# Designing a nanobody against FAD assembly factor SdhE

The target, SdhE from Pseudomonadota: MTEIQFKRARWRSRRGMRELDVLLNRFIDTHYKDLSAVTRNAFDALLKESDIDLYAWLTGRTAPSNAEFRLLVALIRGCSN

The starting nanobody, numbered sequentially along the chain: QVKLQESGGGLVQPGESLTLSCAVSVRVALIETLGWYRQAPGKQREMVASIGLLGDIKYLDSVKGRFTVSRDNTKNTVKLQMNSLKPEDTAIYYCNANDKFFKDGGNYWGQGTQVTVSS

Co-folded model of the target and the binder:
């Protein structure tokens, strides 16, 4: 994992919603560099989803239909507690 | 590193119950799959029960309906309730954590706890 990948993920996690930005930045700062390549690629793909979907998923209001995203959302939410 | 410590094993009579508990050194919410395996003398280690991060549960066919796996995120433990125990359940029971999320992840095992069911 390169420093460029980390900085890109960090930049993409700034969505302009205060609550969403806090959740994503906390996860990235704490865990992104330690993720496996598979999980990191899934996280990068998650960041391409809409702000509305990400907010609803990470606050637990809805769940992604994608199974890989469901696991990843559960991981991100688990880290925020 | 994930450290696992089992407890609750012992000697019981057929038909009795035991509860195994596994203390996990990291938050169980960060682990993709947790479970219980067992190994009887002269046999290969076999999966008894597993529980995934999303709550998906699998059991060995011979223990279905008798054993229940659960996870407590607050107490950071994994439990195996074993009811209607039979002599063929006699084995060393191991707690297992499988982590695919992190680059230093893998399978982690406890030291095991002996369960003996006698007549």
């Amino acid at each position: 994992m390169t420093e460029i990948q980390f900085k890109r993920a960090r930049w993409r996690s700034r969505r302009g919603m205060r609550e969403l930005d806090v959740l994503l930045n906390r996860f990235i700062d704490t865990h992104y560099k330690d993720l496996s390549a598979v999980t990191r690629n899934a996280f990068d793909a998650l960041l391409k989803e809409s702000d509305i979907d990400l907010y609803a998923w990470l606050t637990g209001r809805t769940a992604p239909s994608n199974a890989e995203f469901r696991l990843l959302v559960a991981l991100i939410r688990g880290c925020s507690n | 590193q994930v450290k696992l410590q089992e407890s609750g094993g012992g000697l019981v009579q057929p038909g009795e119950s035991l509860t195994l508990s596994c203390a996990v050194s990291v938050r169980v919410a960060l682990i993709e799959t947790l479970g219980w395996y067992r190994q009887a003398p002269g046999k290969q280690r076999e999966m008894v029960a597993s529980i995934g991060l999303l709550g998906d549960i699998k059991y060995l066919d011979s223990v279905k309906g008798r054993f229940t796996v659960s996870r407590d995120n607050t107490k950071n433990t994994v439990k195996l309730q074993m009811n209607s125990l039979k002599p063929e359940d006699t084995a060393i029971y191991y707690c297992n954590a499988n982590d695919k999320f992190f680059k230093d992840g893998g399978n982690y095992w406890g030291q095991g706890t002996q369960v003996t069911v006698s007549s």

Every structure and outcome here is a computed prediction, and none comes from an experiment.

## Round 1: Glu32Met, Leu53Ile, Leu54Thr, Lys100Leu

In the binder's CDR1, Glu32 grazes target Leu71. In CDR2, Leu53 rests on target Leu71, Ala74 and Leu75, and Leu54 on Arg70 and Leu71. In CDR3, Lys100's backbone hydrogen-bonds to target Ser36 and Thr39. What happens when all four change?

The result is a better predicted binder and becomes the incumbent. Ile53 keeps target Ala74 and Leu75, Thr54 keeps Leu71, Leu100 only brushes Ser36 and Thr39, and Met32 has no lasting contact. Binder Leu30 also reaches target Gly78. These contacts do not explain the gain, and no single substitution can claim it.

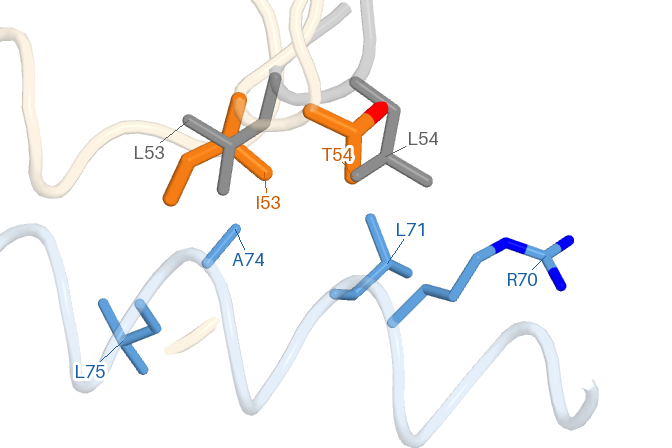
Leu53Ile and Leu54Thr beside target Arg70, Leu71, Ala74 and Leu75, with old side chains gray, new ones orange and target residues blue. Each close-up shows one of several predicted models, with close polar atoms joined by dashes; the text goes by what most predictions agree on, which may be fewer bonds.

## Round 2: Phe101Leu

Phe101 in CDR3 lies against target Thr39, Leu71 and Leu75, while its backbone hydrogen-bonds to Ser36 and Thr39. Can leucine stand in for the ring?

The variant is a poorer predicted binder, so the incumbent stays. Leu101 keeps most of these contacts but loses target Leu71 and part of the bonding to Ser36. The smaller side chain probably cannot span the hydrophobic patch.

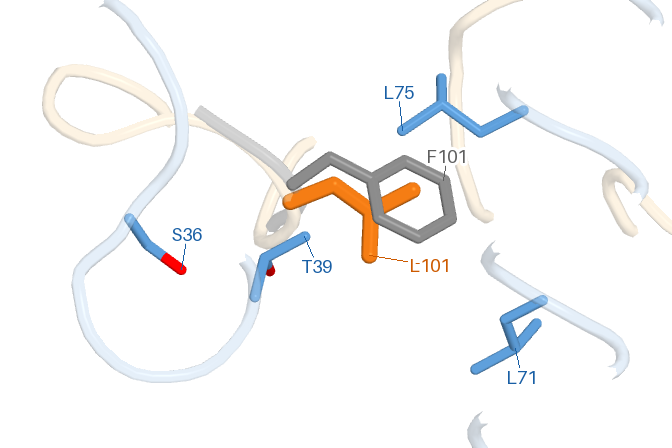
Phe101Leu with target Ser36, Thr39, Leu71 and Leu75.

## Round 3: Ala29Phe, Leu30Tyr, Phe101Tyr, Phe102Pro

In CDR1, Ala29 skims target Gly78, and Leu30 covers Leu75, Gly78 and Cys79. Binder Phe101 sits over target Leu71 and Leu75, and Phe102 over His31, Asp34, Leu35 and Leu75. How do three new aromatics and a proline fare?

They give a far poorer predicted binder, which is dropped. No reliable placement emerges. Crowding in CDR1 or a proline-constrained CDR3 could be responsible.

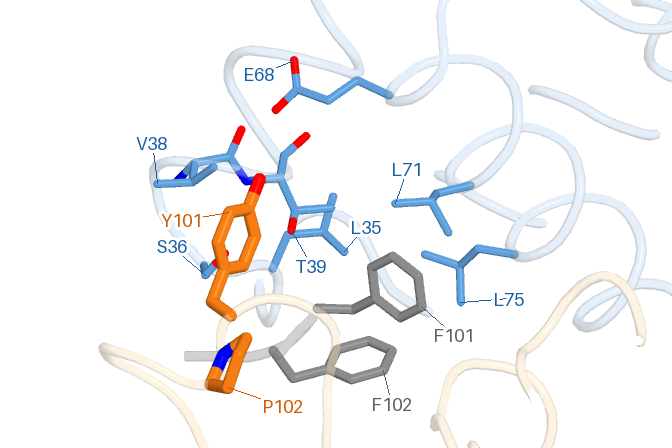
Phe101Tyr and Phe102Pro, laid onto the incumbent's pose, near target Leu35, Ser36, Thr39, Leu71 and Leu75.

## Round 4: Arg27Val, Leu30Thr, Thr54Ile, Lys103Arg

Arg27 in CDR1 hydrogen-bonds to the target backbone at Gly78, Cys79 and Asn81, with binder Leu30 packed nearby. Thr54 touches target Leu71. Lys103 in CDR3 leans on target Asp34 and bonds to the backbone there and at Lys33. What does this combination do?

The incumbent stays, as the variant is a much poorer predicted binder. Its position is uncertain. Valine cannot make arginine's side-chain hydrogen bonds, and threonine offers less nonpolar surface than leucine, but neither effect is isolated.

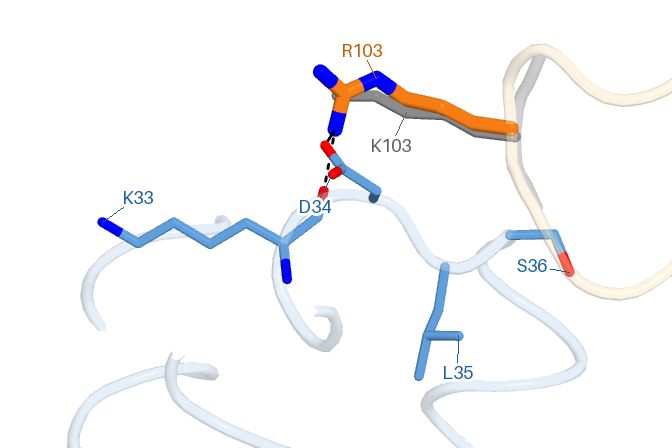
Lys103Arg with target Lys33, Asp34, Leu35 and Ser36.

## Round 5: Leu30Arg, Ile53Ser, Phe101Ile, Phe102Met

All four original binder residues touch target Leu75, converging from the three loops. What follows when they change together?

A far poorer predicted binder follows, and it is discarded. The model cannot place it convincingly. Adding a charge and a hydroxyl while removing both rings plausibly dismantles the hydrophobic center.

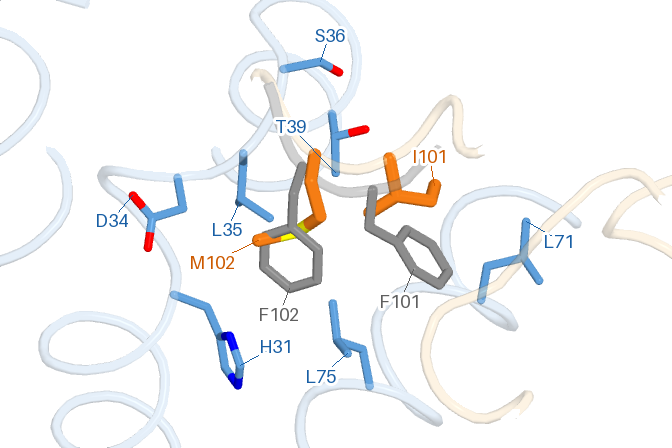
Phe101Ile and Phe102Met among target His31, Asp34, Leu35, Ser36, Thr39, Leu71 and Leu75.

## Round 6: Arg27Gly, Ala29Ser, Leu30Ile, Leu100Glu

Binder Arg27, Ala29 and Leu30 meet the target around Gly78, while Leu100 lightly touches target Ser36 and Thr39. How does the interface respond to these substitutions?

This design is a much poorer predicted binder and goes no further. It has no trustworthy pose. Losing Arg27's hydrogen bonds is one possible cause among several.

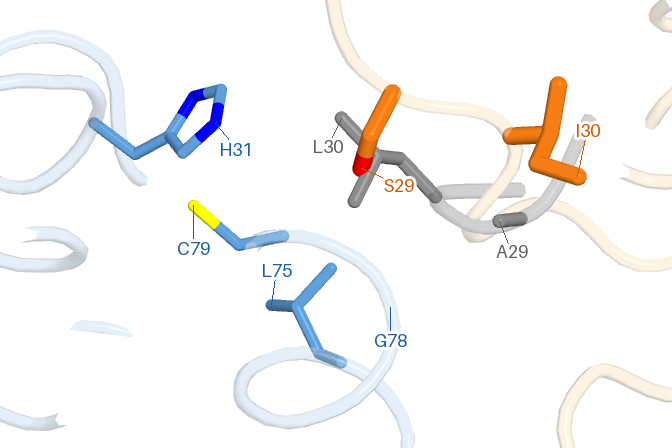
Leu30Ile and Ala29Ser, laid onto the incumbent's pose, with target His31, Leu75, Gly78 and Cys79.

## Round 7: Phe102Thr

Binder Phe102 nestles among target His31, Asp34, Leu35 and Leu75. Would a small polar residue suit this partly polar site?

With threonine, the nanobody is a far poorer predicted binder, and Phe102 stays. No dependable complex is modelled, suggesting that a hydroxyl cannot compensate for the ring's broad surface.

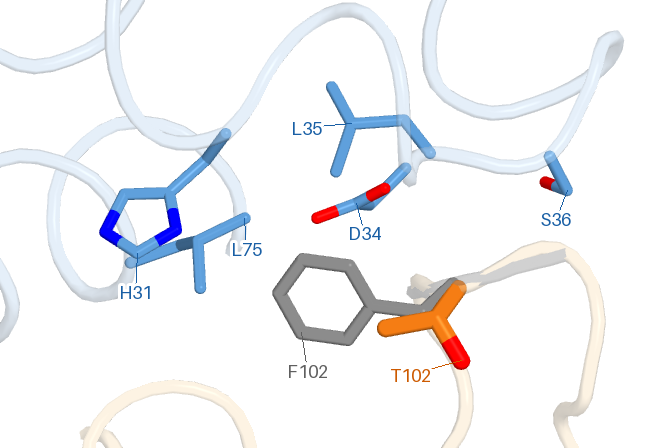
Phe102Thr with target His31, Asp34, Leu35, Ser36 and Leu75.

## Round 8: Phe102Val

The same binder ring spans the site from target His31 to Leu75. What about valine, shaped like threonine but nonpolar?

It too yields a much poorer predicted binder and is set aside. Placement is again uncertain, so threonine's polarity was probably not the whole problem. Both residues seem too small.

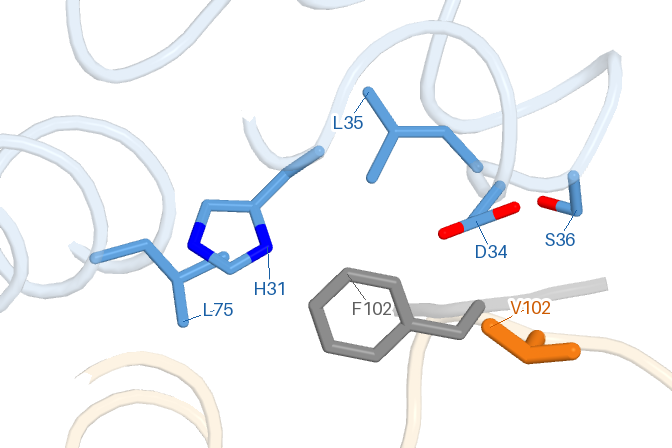
Phe102Val with target His31, Asp34, Leu35, Ser36 and Leu75.

## Round 9: Lys103Asn

Binder Lys103 rests on target Asp34, pairs backbones with it, and hydrogen-bonds to the backbone of Lys33. Can a shorter, neutral residue serve?

Asparagine makes a poorer predicted binder, leaving the incumbent in place. It preserves the backbone pairing and adds a bond to target Leu35's backbone, but loses the Lys33 bond and the packing on Asp34. Lysine's length, and perhaps its charge beside an aspartate, may suit this edge.

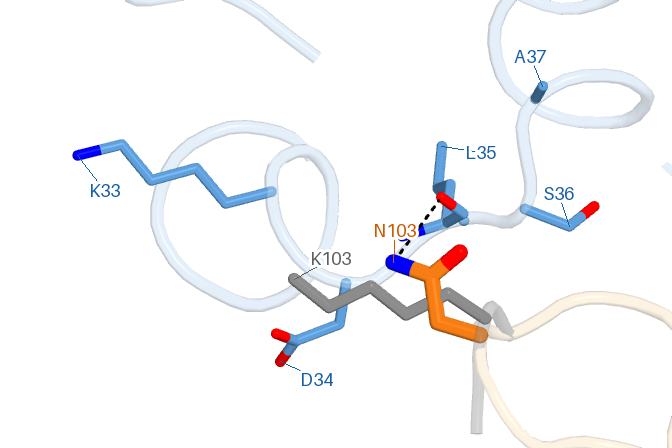
Lys103Asn with target Lys33, Asp34, Leu35, Ser36 and Ala37.

## Round 10: Ile53Phe

Binder Ile53 presses against the target helix at Ala74 and Leu75. What does an aromatic ring do here?

The design is a far poorer predicted binder, so isoleucine remains. No convincing arrangement is found, perhaps because the ring cannot fit so close to the helix.

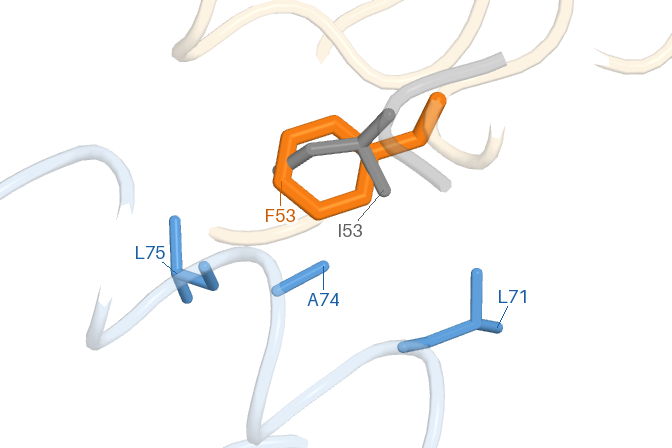
Ile53Phe with target Leu71, Ala74 and Leu75.

## Round 11: Phe102Trp

Binder Phe102 contacts target His31, Asp34, Leu35 and Leu75. How does a larger ring system compare?

Tryptophan gives a better predicted binder, the new incumbent. It touches the same target residues, probably covering them more fully. Elsewhere, binder Ile53 gains target Leu71, and Lys103 loses its bond to target Lys33, which therefore appears dispensable.

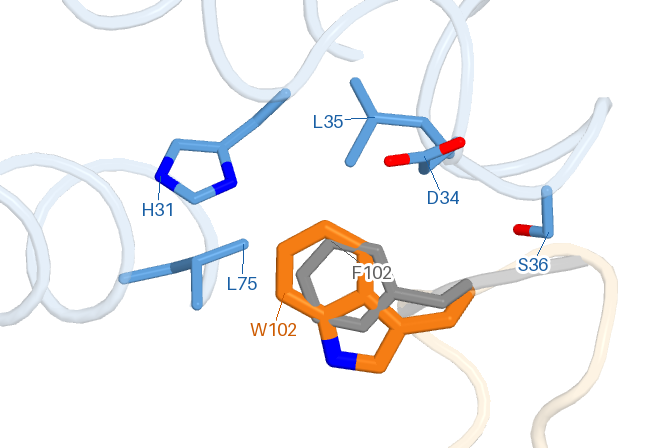
Phe102Trp with target His31, Asp34, Leu35, Ser36 and Leu75.

## Round 12: Trp102Leu

Binder Trp102 now occupies the site between target His31, Asp34, Leu35 and Leu75. Is leucine, longer than valine, enough?

The outcome is a much poorer predicted binder, and tryptophan stays. Leu102 leaves the complex without a reliable pose. Taken together, the substitutions here suggest a need for a large, flat aromatic surface.

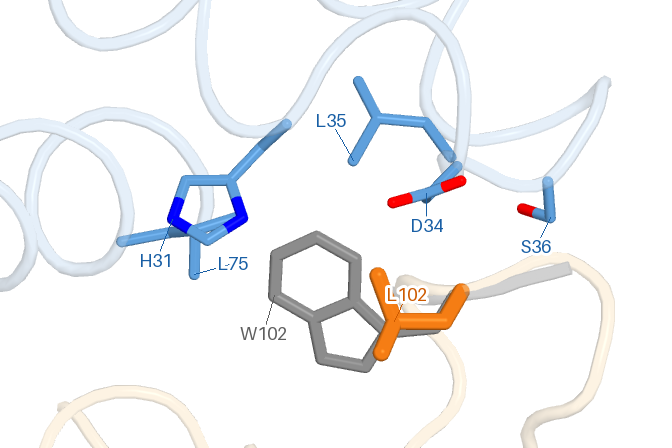
Trp102Leu with target His31, Asp34, Leu35, Ser36 and Leu75.

## Round 13: Ile53Leu

Binder Ile53 now touches target Leu71, Ala74 and Leu75. Does returning to its isomer, the starting leucine, matter?

The reversion is a far poorer predicted binder and is not kept. Leu53 retains target Ala74 and Leu75 but loses Leu71. That modest change hardly explains so large a drop, though isoleucine's branch near the backbone may fit the helix better in this design.

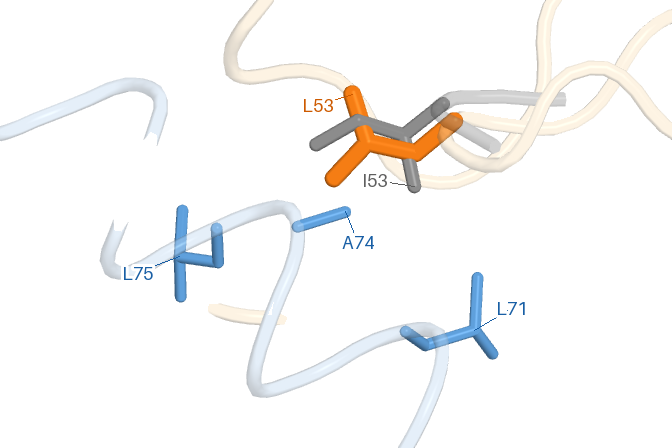
Ile53Leu with target Leu71, Ala74 and Leu75.

## Round 14: Ile53Asn

Binder Ile53's contacts with target Leu71, Ala74 and Leu75 are nonpolar. What might an amide offer?

Against the incumbent, which stays, this is a much poorer predicted binder. Asn53 trades the packing for a hydrogen bond to target Leu71's backbone. Binder Lys103 gains a salt bridge with target Asp34, and Ala29 replaces Leu30 against target Gly78. The new polar contacts apparently cannot repay the lost hydrophobic fit.

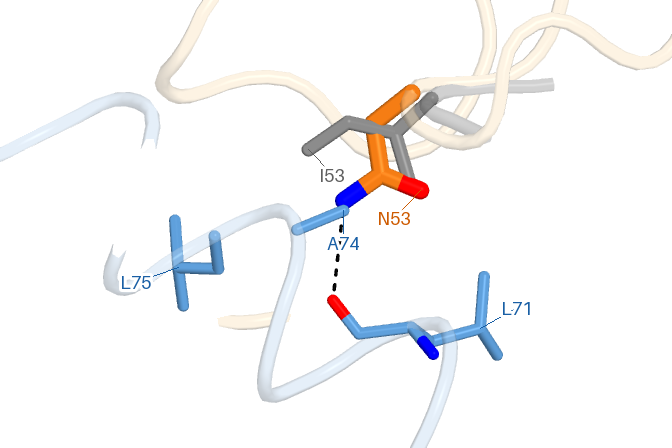
Ile53Asn with target Leu71, Ala74 and Leu75.

## Round 15: Thr54Phe

In the incumbent, Thr54 lies against target Arg70 and Leu71. How would phenylalanine sit beside them?

The variant is a far poorer predicted binder, and threonine is retained. Its pose is unresolved. Although rings can stack on arginine, this position may accommodate such bulk badly.

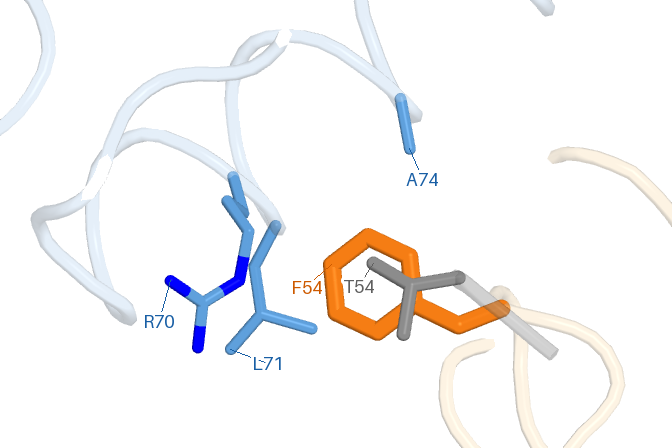
Thr54Phe with target Arg70, Leu71 and Ala74.

## Round 16: Thr54Trp, Asp56Glu, Leu100Asn, Lys103Gln

In CDR2, Thr54 meets target Arg70 and Leu71, while Asp56 has no persistent contact. Binder Leu100's backbone bonds to target Ser36, and Lys103 pairs with and rests on Asp34. What do these four substitutions bring?

They produce a much poorer predicted binder, and the incumbent stands. Trp54 bonds to target Arg70's backbone and packs against Arg70 and Ala74, leaving Leu71. Glu56 stays unengaged, Asn100 adds a bond to target Thr39, and Gln103 adds one to Lys33's backbone. Extra hydrogen bonds do not ensure a gain. Bulk at binder position 54 is a suspect, but is not isolated here.

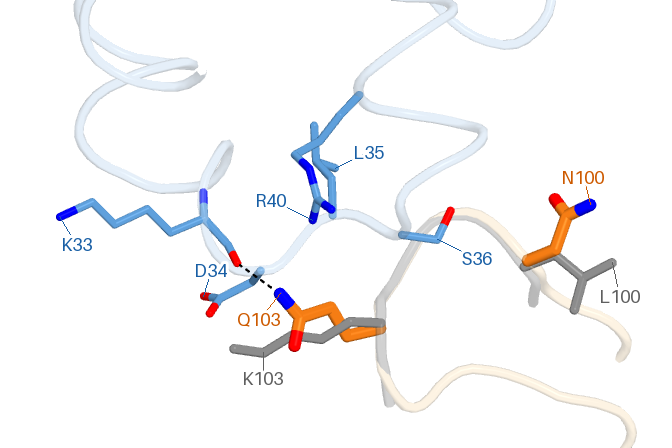
Lys103Gln and Leu100Asn with target Lys33, Asp34, Leu35, Ser36 and Arg40.

## The resulting design

The best design comes from round 11 and carries Glu32Met, Leu53Ile, Leu54Thr, Lys100Leu and Phe102Trp. It is a far better predicted binder than the start, with a confidently modelled interface.

Its sequence: QVKLQESGGGLVQPGESLTLSCAVSVRVALIMTLGWYRQAPGKQREMVASIGITGDIKYLDSVKGRFTVSRDNTKNTVKLQMNSLKPEDTAIYYCNANDLFWKDGGNYWGQGTQVTVSS

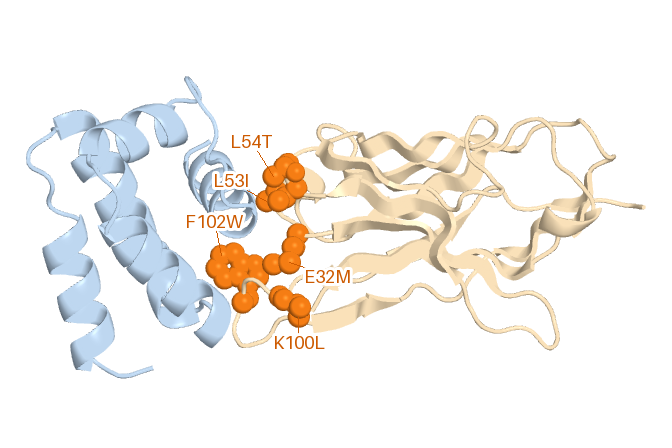
The whole final complex, with the target pale blue, the binder pale orange and side chains that differ from the start as orange spheres.

## What SdhE wants from a binder

The predictions favor closely fitted hydrophobic cover over target Leu71, Ala74 and Leu75, extending to His31 and Leu35. On the binder, that means isoleucine at 53, phenylalanine at 101 and a large aromatic at 102, with tryptophan the best tried. Compact Thr54 suits target Arg70 and Leu71.

Around this center, the favored design hydrogen-bonds its CDR3 backbone to target Asp34, Ser36 and Thr39, with Lys103 resting on Asp34. Binder Arg27 bonds to target Gly78's backbone, and Leu30 covers Gly78 and Cys79. Both seem worth keeping, though neither is changed alone.

The predictions argue against small or aliphatic residues at binder position 102, large rings at 53 or 54, shortening Lys103 to asparagine, and trading hydrophobic fit for polar contacts. At 53, even isoleucine and leucine should not be treated as interchangeable.